# Changes to an antibody Fv modelled against a Listeria booriae acyl carrier protein

Target, acyl carrier protein (possibly a single domain): MKNNIDNIIIKAIEKVTRNYNVLELNEDDTLEAFGIKSILLFSFITELESSLNIEFNPIDISPLNFESISAVRLLIKKYVTSI

Starting Fv: VH: QVQLQESGPGLVKPSETLSLTCTVSGGSLNLYRLYSGWIRQPPGKGLEWIGSISPSGTTNYNPSLKSRVTISVDTSKNQFSLKMNSMTAADTAVYYCARIKAISDSEDDPNPSMLILYWGQGTLVTVSS VL: QSALTQPPSVSGAPGQRVAISCTGSSAIIGADFVAHWYQQLPRTAPKLLIYGNTFRRSGVPDRFSGSQSGTSASLVITGLQPEDEADYFCQSNDHSLNALVFGTGTKVTVL

In silico complex, binder last:
């Protein structure tokens, strides 16, 4: 499960940005540093939902939950710990 | 923060087998496009790649060393290992364990570029009688 | 084993610019040359600076930059600092041997 979360995040970044040079996910990295902002953030969220086979609650789709890699990890864990 | 720690003897007698283990903390061995490997550096000299192993156990070795090198992985312990037979004085070097990342221009690149993302601290192995 | 050729040493005063070349043959590197660069401070492990010819790793100062043309790559340090005194290695892949290949190394001395 743990290795799947980061793999899913990296694959989602690649698919949305076409950036196949993602080295690592550091806790304080912003999604913007990978090229995900504005319209691409919506695509990133949709890709996570598709890859995880979930739908995020609208209240969870907030700037704080997507401001950093650590925030995205915590949000995903909220939805996948029930499995 | 990913950390790599080499462990094993610092002194090996000629003709004997070197055995080193690398313990990975702060990250999983089973990560997308990430491999495990070993690199060595004779004192005051350059770097030499020894070999790499995928999380599934597929190995790739430096052709000049292939006949005497075995790299293995134990994902349950988050460890990988190096064995090198028939050690000689020429094998005296600092040995680094490493995490090796693949990057590419496109999704289906048949020839990705491999780089060393994380290095261990290094352990000096001296071959002496 | 094939090696990538680097000058043995370069030097500069603080604040100056130094450049390090890394040259291989097309027979060793294949169609496209991709270089990665490592800094090795005295008595420490190397660390990744530049990857994919031009990308800086997170935390690397922007005075370090990389470029590539043909079978040659270059690492440039502008605004040279005393702490930049180290050995620098380029690294690429020999796709015909499925092997990682390091450059011969360059010692940067800050005067």
């Amino acid at each position: 499960m743990k290795n799947n979360i980061d793999n899913i995040i990296i694959k989602a970044i690649e698919k949305v940005t076409r950036n196949y040079n993602v080295l690592e996910l550091n806790e304080d990295d912003t999604l913007e540093a990978f090229g995900i902002k504005s319209i691409l953030l919506f695509s990133f969220i949709t890709e996570l939902e598709s890859s995880l086979n979930i739908e995020f609650n609208p209240i969870d789709i907030s700037p704080l939950n997507f401001e950093s890699i650590s925030a995205v990890r915590l949000l995903i864990k909220k939805y996948v710990t029930s499995i | 923060q990913v950390q790599l720690q080499e462990s094993g003897p610092g002194l090996v007698k000629p003709s004997e087998t070197l055995s080193l283990t690398c313990t990975v903390s702060g990250g999983s061995l089973n990560l997308y496009r990430l491999y495990s490997g070993w690199i060595r550096q004779p004192p005051g000299k350059g770097l030499e790649w020894i070999g790499s192993i995928s999380p599934s156990g597929t190995t790739n070795y430096n052709p000049s060393l292939k006949s005497r090198v075995t790299i293995s992985v134990d994902t349950s312990k988050n460890q990988f290992s190096l064995k090198m037979n028939s050690m000689t004085a020429a094998d005296t070097a600092v040995y680094y364990c490493a995490r090796i990342k693949a990057i590419s221009d496109s999704e289906d690149d048949p020839n990705p570029s491999m780089l060393i993302l994380y290095w261990g601290q290094g352990t000096l192995v001296t071959v002496s009688s | 084993q094939s090696a990538l050729t680097q000058p043995p040493s370069v030097s500069g005063a603080p604040g100056q610019r130094v450049a390090i070349s890394c040259t291989g043959s097309s027979a060793i590197i294949g169609a496209d040359f991709v270089a990665h660069w490592y800094q090795q401070l005295p008595r420490t492990a190397p660390k990744l600076l530049i990857y994919g010819n031009t990308f800086r790793r997170s935390g690397v100062p922007d005075r370090f930059s990389g470029s590539q043309s043909g079978t040659s790559a270059s690492l440039v340090i502008t605004g040279l600092q005393p702490e930049d005194e180290a050995d620098y290695f380029c690294q690429s892949n020999d796709h015909s041997l499925n092997a990682l290949v390091f450059g011969t190394g360059t010692k940067v001395t800050v005067l």

The site combines a helical face of the target (N3, N7, I10, K11, E14) with the loop around Y20 to E24. Initially, CDR-H1 of the heavy chain (HC) meets the helix, while CDR-H3 and the light chain (LC) meet the loop. Numbering is sequential along each chain, and residues without an HC or LC label belong to the target. All structures and effects on binding come from a prediction model, and none is measured.

## 1. HC G27S, HC Y118N and LC Y51W

HC G27 has no stable contact, HC Y118 hydrogen-bonds to E24, and the framework residue LC Y51 rests against L23. The modelled interface improves, and all three changes are carried forward. LC W51 spans N21 and L23, so its larger ring may cover the loop better. Neither new HC residue makes a stable contact, while HC I103 loosens from N21 and HC S104 loses its backbone bond to Y20.

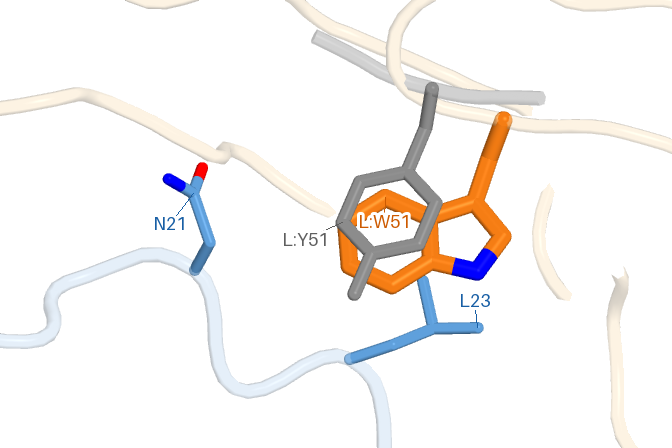
LC Y51W beside N21 and L23, with the old side chain gray, the new one orange and target residues blue. These views use one predicted model apiece and draw its polar contacts as dashes; only those that persist from model to model count as bonds in the text.

## 2. HC G26N and HC L31I

In CDR-H1, HC G26 makes no lasting contact and HC L31 lies against N3. The variant scores about level with the best design so far and is not kept. HC N26 also stays clear of the target, and HC I31 only grazes N7, suggesting that leucine's contact with N3 contributes little.

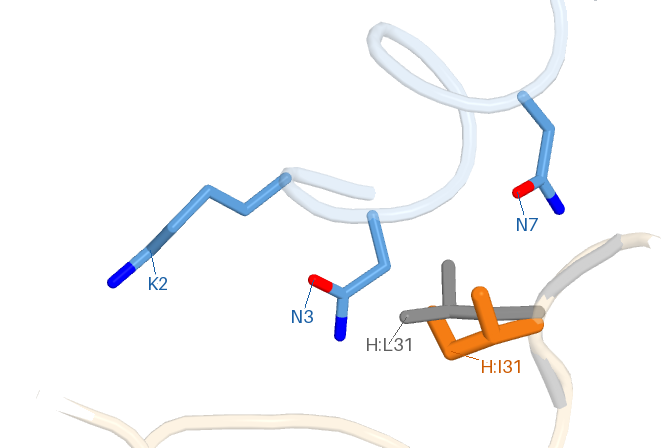
HC L31I near K2, N3 and N7.

## 3. HC N30Y, HC K101L and LC R57Y

HC N30 forms a backbone hydrogen bond to N7. HC K101 bonds to the V22 backbone and leans on L23, and LC R57 forms a salt bridge with E24. Predicted affinity decreases sharply, and the model cannot place the Fv reliably. Neither leucine nor tyrosine supplies a positive charge, so lost polar pairing with the loop is a plausible cause.

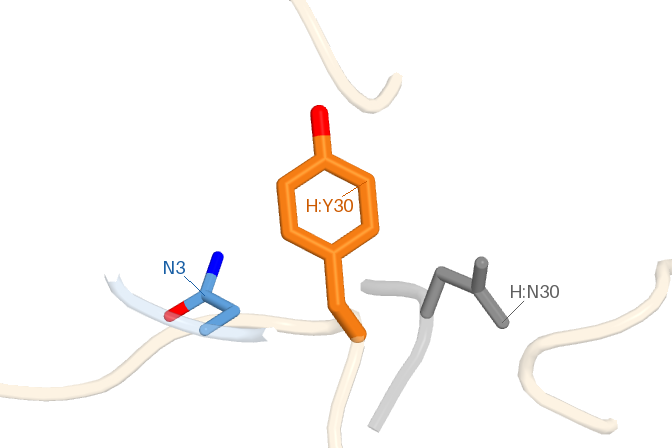
HC N30Y near N3.

## 4. HC N30L, HC Y35A and HC K101A

HC N30 and HC K101 contact the helix and loop as before, whereas HC Y35 has no stable target contact. This variant comes out far behind in the prediction, without a dependable binding mode. Alanine cannot reach the V22 backbone as lysine does, and removing HC Y35 might also unsettle the Fv's own packing.

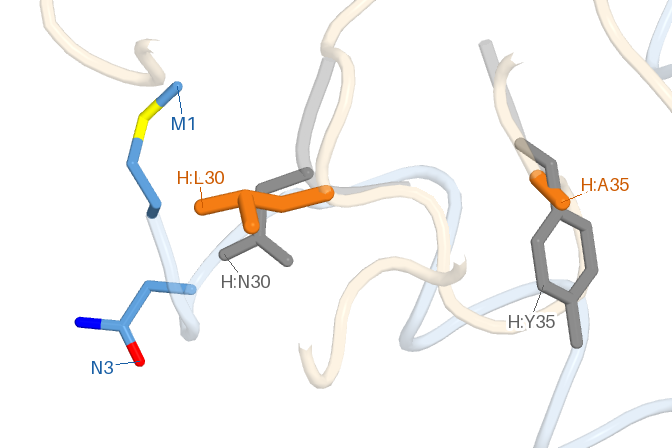
HC N30L and HC Y35A, with M1 and N3.

## 5. HC R33S and HC L117A

HC R33 forms a salt bridge with E14, and HC L117 sits against L23. The predicted effect is strongly negative, leaving the complex's geometry uncertain. The shorter side chains probably give up both a charge pair on the helix and hydrophobic cover on the loop.

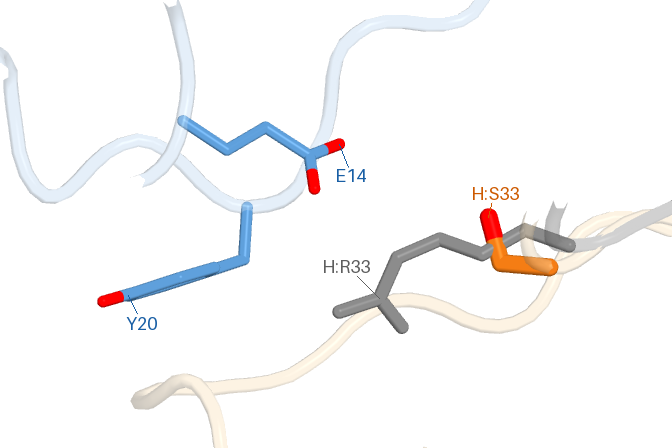
HC R33S with E14 and Y20.

## 6. HC S28Y, HC L31R and LC S58R

HC S28 and HC L31 both contact N3, while LC S58 brushes N26. The modelled interface deteriorates severely, and no trustworthy arrangement emerges. All three replacements are larger, so crowding is possible, but no single change can be blamed.

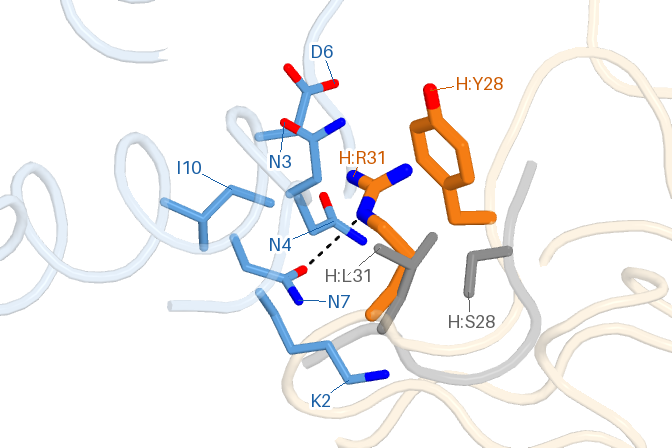
HC L31R and HC S28Y with K2, N3, N4, D6, N7 and I10.

## 7. HC I103W and HC S106N

In CDR-H3, HC I103 lightly contacts Y20 and N21, and HC S106 skims Y20. The variant scores far below the best design so far, with no reliable placement. Such faint contacts do not explain the drop, although tryptophan may be too bulky here.

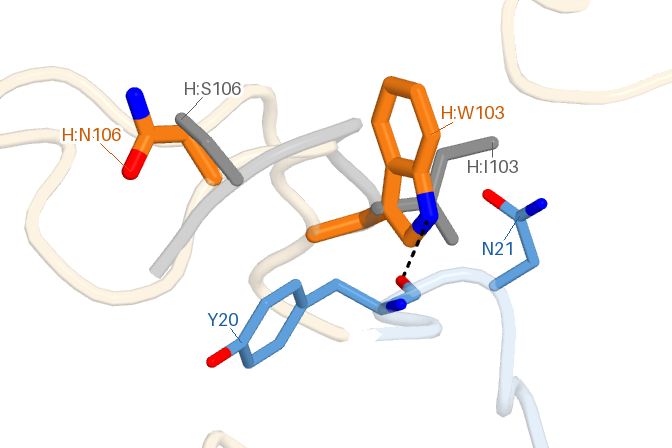
HC I103W and HC S106N near Y20 and N21.

## 8. HC L31M and HC D105Q

HC L31 contacts N3, and HC D105 just reaches Y20. Predicted affinity increases, and both changes are retained. HC M31 lies along N3 and N7, HC Q105 remains peripheral, and HC I103 settles against N21 and L23. Flexible, unbranched methionine may follow the helix better than leucine or isoleucine, though removing the aspartate's charge could also help.

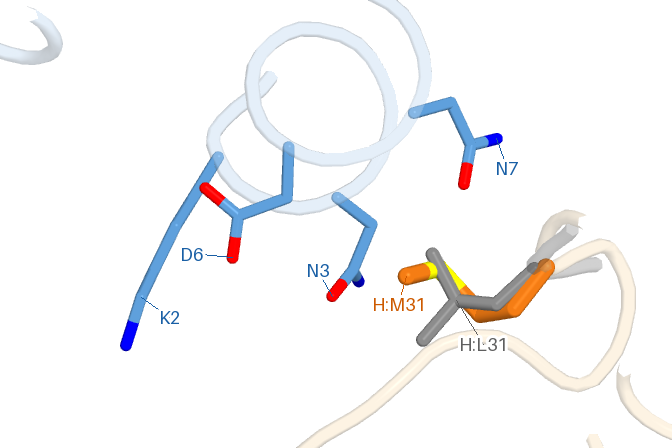
HC L31M with K2, N3, D6 and N7.

## 9. HC S27I, HC Y32H and HC Q105L

HC S27 grazes N3 and HC Q105 grazes Y20. HC Y32 lies across N7, I10, K11 and E14, with a hydrogen bond to E14 and a backbone bond to N7. The predicted effect is negative. HC H32 keeps those bonds but packs only against K11, suggesting that the smaller ring covers too little helix. HC I27 and HC L105 remain marginal, and HC I103 leaves L23.

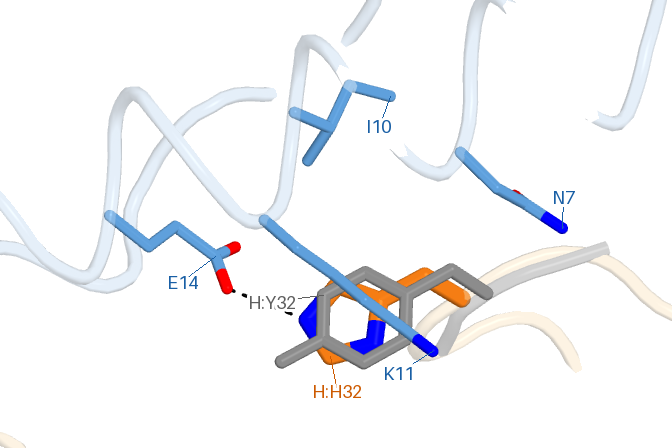
HC Y32H with N7, I10, K11 and E14.

## 10. HC S28T and HC K101N

HC S28 rests on N3, while HC K101 contacts L23 and bonds to the V22 backbone. The variant falls far behind in the prediction. HC T28 adds a hydrogen bond to N3, HC N101 bonds to the L23 backbone instead, and HC R33 gains a bond to the Y20 backbone. However, HC M31 loses N7 and LC L48 loses L23. Lysine's reach and charge may matter more than additional hydrogen bonds.

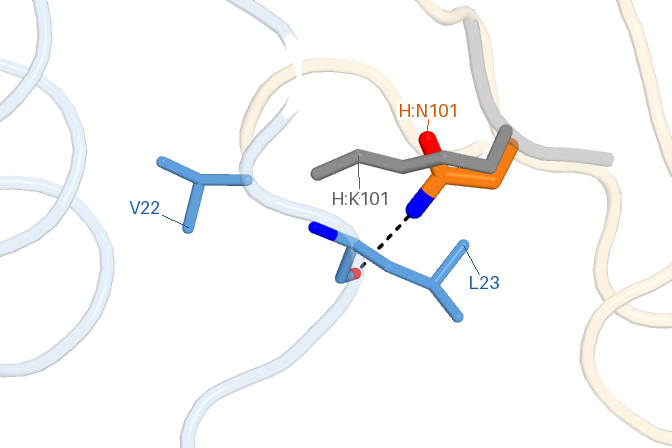
HC K101N with V22 and L23.

## 11. HC Y32L, HC E107K and HC L117W

HC Y32 covers the helix, HC E107 lies against Y20, and HC L117 meets L23. Predicted affinity decreases steeply, and the Fv's position is unresolved. Leucine lacks tyrosine's broad ring and hydroxyl, but the charge reversal or a tryptophan crowding L23 could equally contribute.

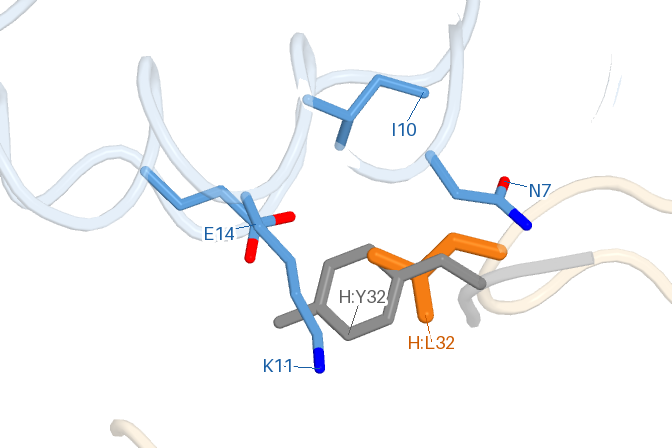
HC Y32L with N7, I10, K11 and E14.

## 12. HC R33A, HC K101A and LC R57W

These basic residues engage E14, the V22 backbone and E24, respectively. The modelled interface deteriorates greatly, with no credible docking. Removing their positive charges probably costs polar anchors on both helix and loop.

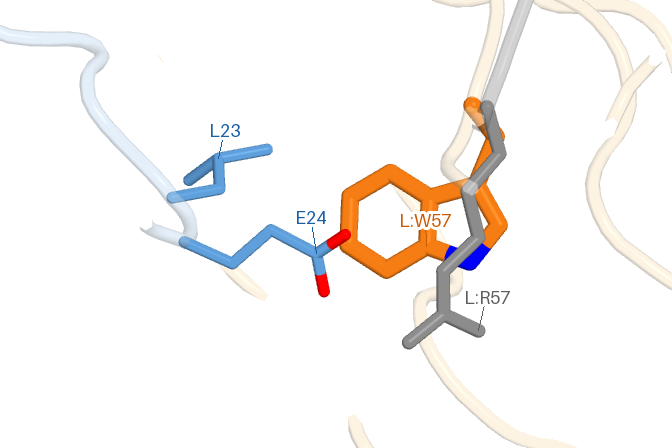
LC R57W with L23 and E24.

## 13. HC S27Y and HC S104T

HC S27 brushes N3, and HC S104 again shares a backbone-to-backbone hydrogen bond with Y20 in the best design so far. The predicted effect is large and negative. HC Y27 finds no stable partner, and HC T104 only skims Y20 and N21. The bond from HC N30 to N7 and the contact of LC L48 with L23 also disappear. Either the bulky ring or threonine's branching may shift the fit.

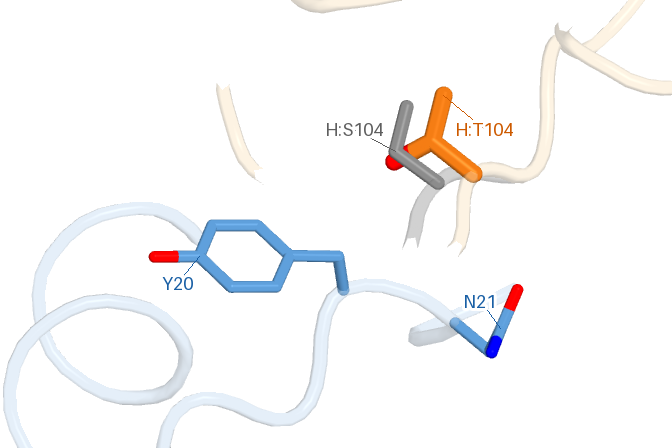
HC S104T near Y20 and N21.

## 14. HC S27G, HC R33G and HC S106K

The serines lightly touch N3 and Y20, respectively, and HC R33 pairs with E14. The variant scores far below the best design so far. Neither glycine holds the target, and HC K106 only grazes Y20. LC F55 gains contact with N21, but HC S28, N30 and Y32 lose their contacts with N3, N7 and I10, respectively. Without the salt bridge, and with more flexibility, CDR-H1 may slip from the helix.

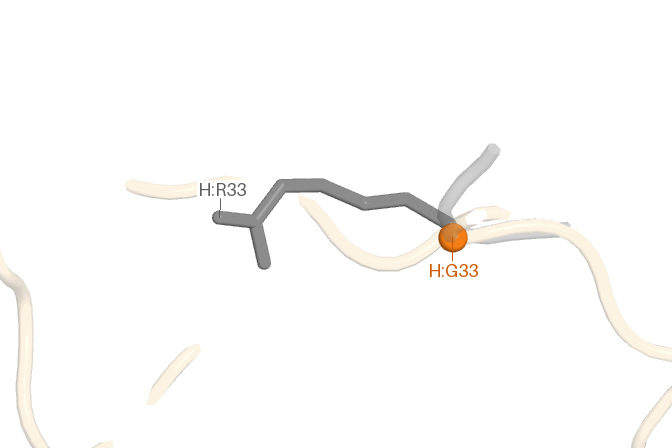
HC R33G, with the old binder overlaid on the new pose and no target residue near enough to draw.

## 15. HC I103L, LC F55N and LC S58T

HC I103 contacts N21 and L23. In CDR-L2, LC F55 has no stable partner and LC S58 brushes N26. The variant comes out ahead in the prediction, and all three changes are kept. LC T58 rests against N26 and hydrogen-bonds to it, HC L103 retains only N21, and LC N55 stays uninvolved. HC S104 gains a backbone bond to N21. Threonine's combination of hydroxyl and methyl plausibly suits N26, though its effect is not isolated.

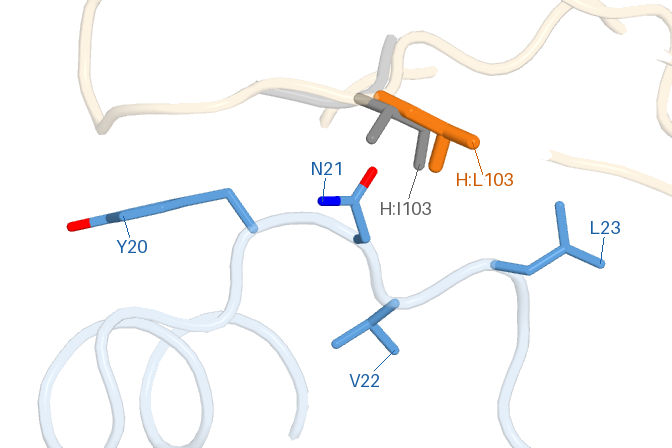
HC I103L with Y20, N21, V22 and L23.

## The best design and what the target favors

Variant 15 is the overall best, carrying HC G27S, L31M, I103L, D105Q and Y118N with LC Y51W, F55N and S58T. It scores far above the start, and its predicted interface is moderately confident.

Final Fv: VH: QVQLQESGPGLVKPSETLSLTCTVSGSSLNMYRLYSGWIRQPPGKGLEWIGSISPSGTTNYNPSLKSRVTISVDTSKNQFSLKMNSMTAADTAVYYCARIKALSQSEDDPNPSMLILNWGQGTLVTVSS VL: QSALTQPPSVSGAPGQRVAISCTGSSAIIGADFVAHWYQQLPRTAPKLLIWGNTNRRTGVPDRFSGSQSGTSASLVITGLQPEDEADYFCQSNDHSLNALVFGTGTKVTVL

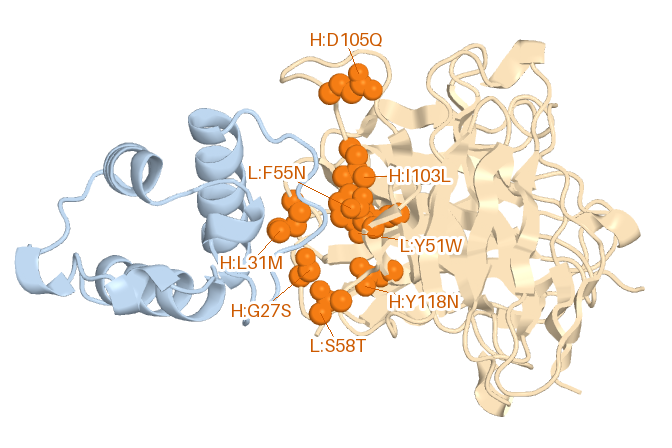
The final complex, with the target pale blue, the binder pale orange and side chains that differ from the start as orange spheres.

Because every variant combines changes, preferences at individual positions are inferences. On the helix, the predictions favor tyrosine at HC 32 across N7 to E14, arginine at HC 33 for E14, and flexible methionine at HC 31 along N3 and N7. Small polar residues at HC 27 and 30 supply hydrogen bonds to N3 and N7.

On the loop, they favor hydrophobic cover of L23 by HC L115, HC L117, LC L48 and LC W51. Around this patch, lysine at HC 101 reaches the V22 backbone, arginine at LC 57 pairs with E24, and threonine at LC 58 meets N26. Leucine at HC 103 and serine at HC 104 suit N21 and Y20.

The predictions argue against removing the basic side chains at HC 33, HC 101 or LC 57, shrinking HC Y32, resizing HC L117, or placing bulky aromatics at HC 27, 28, 30 or 103.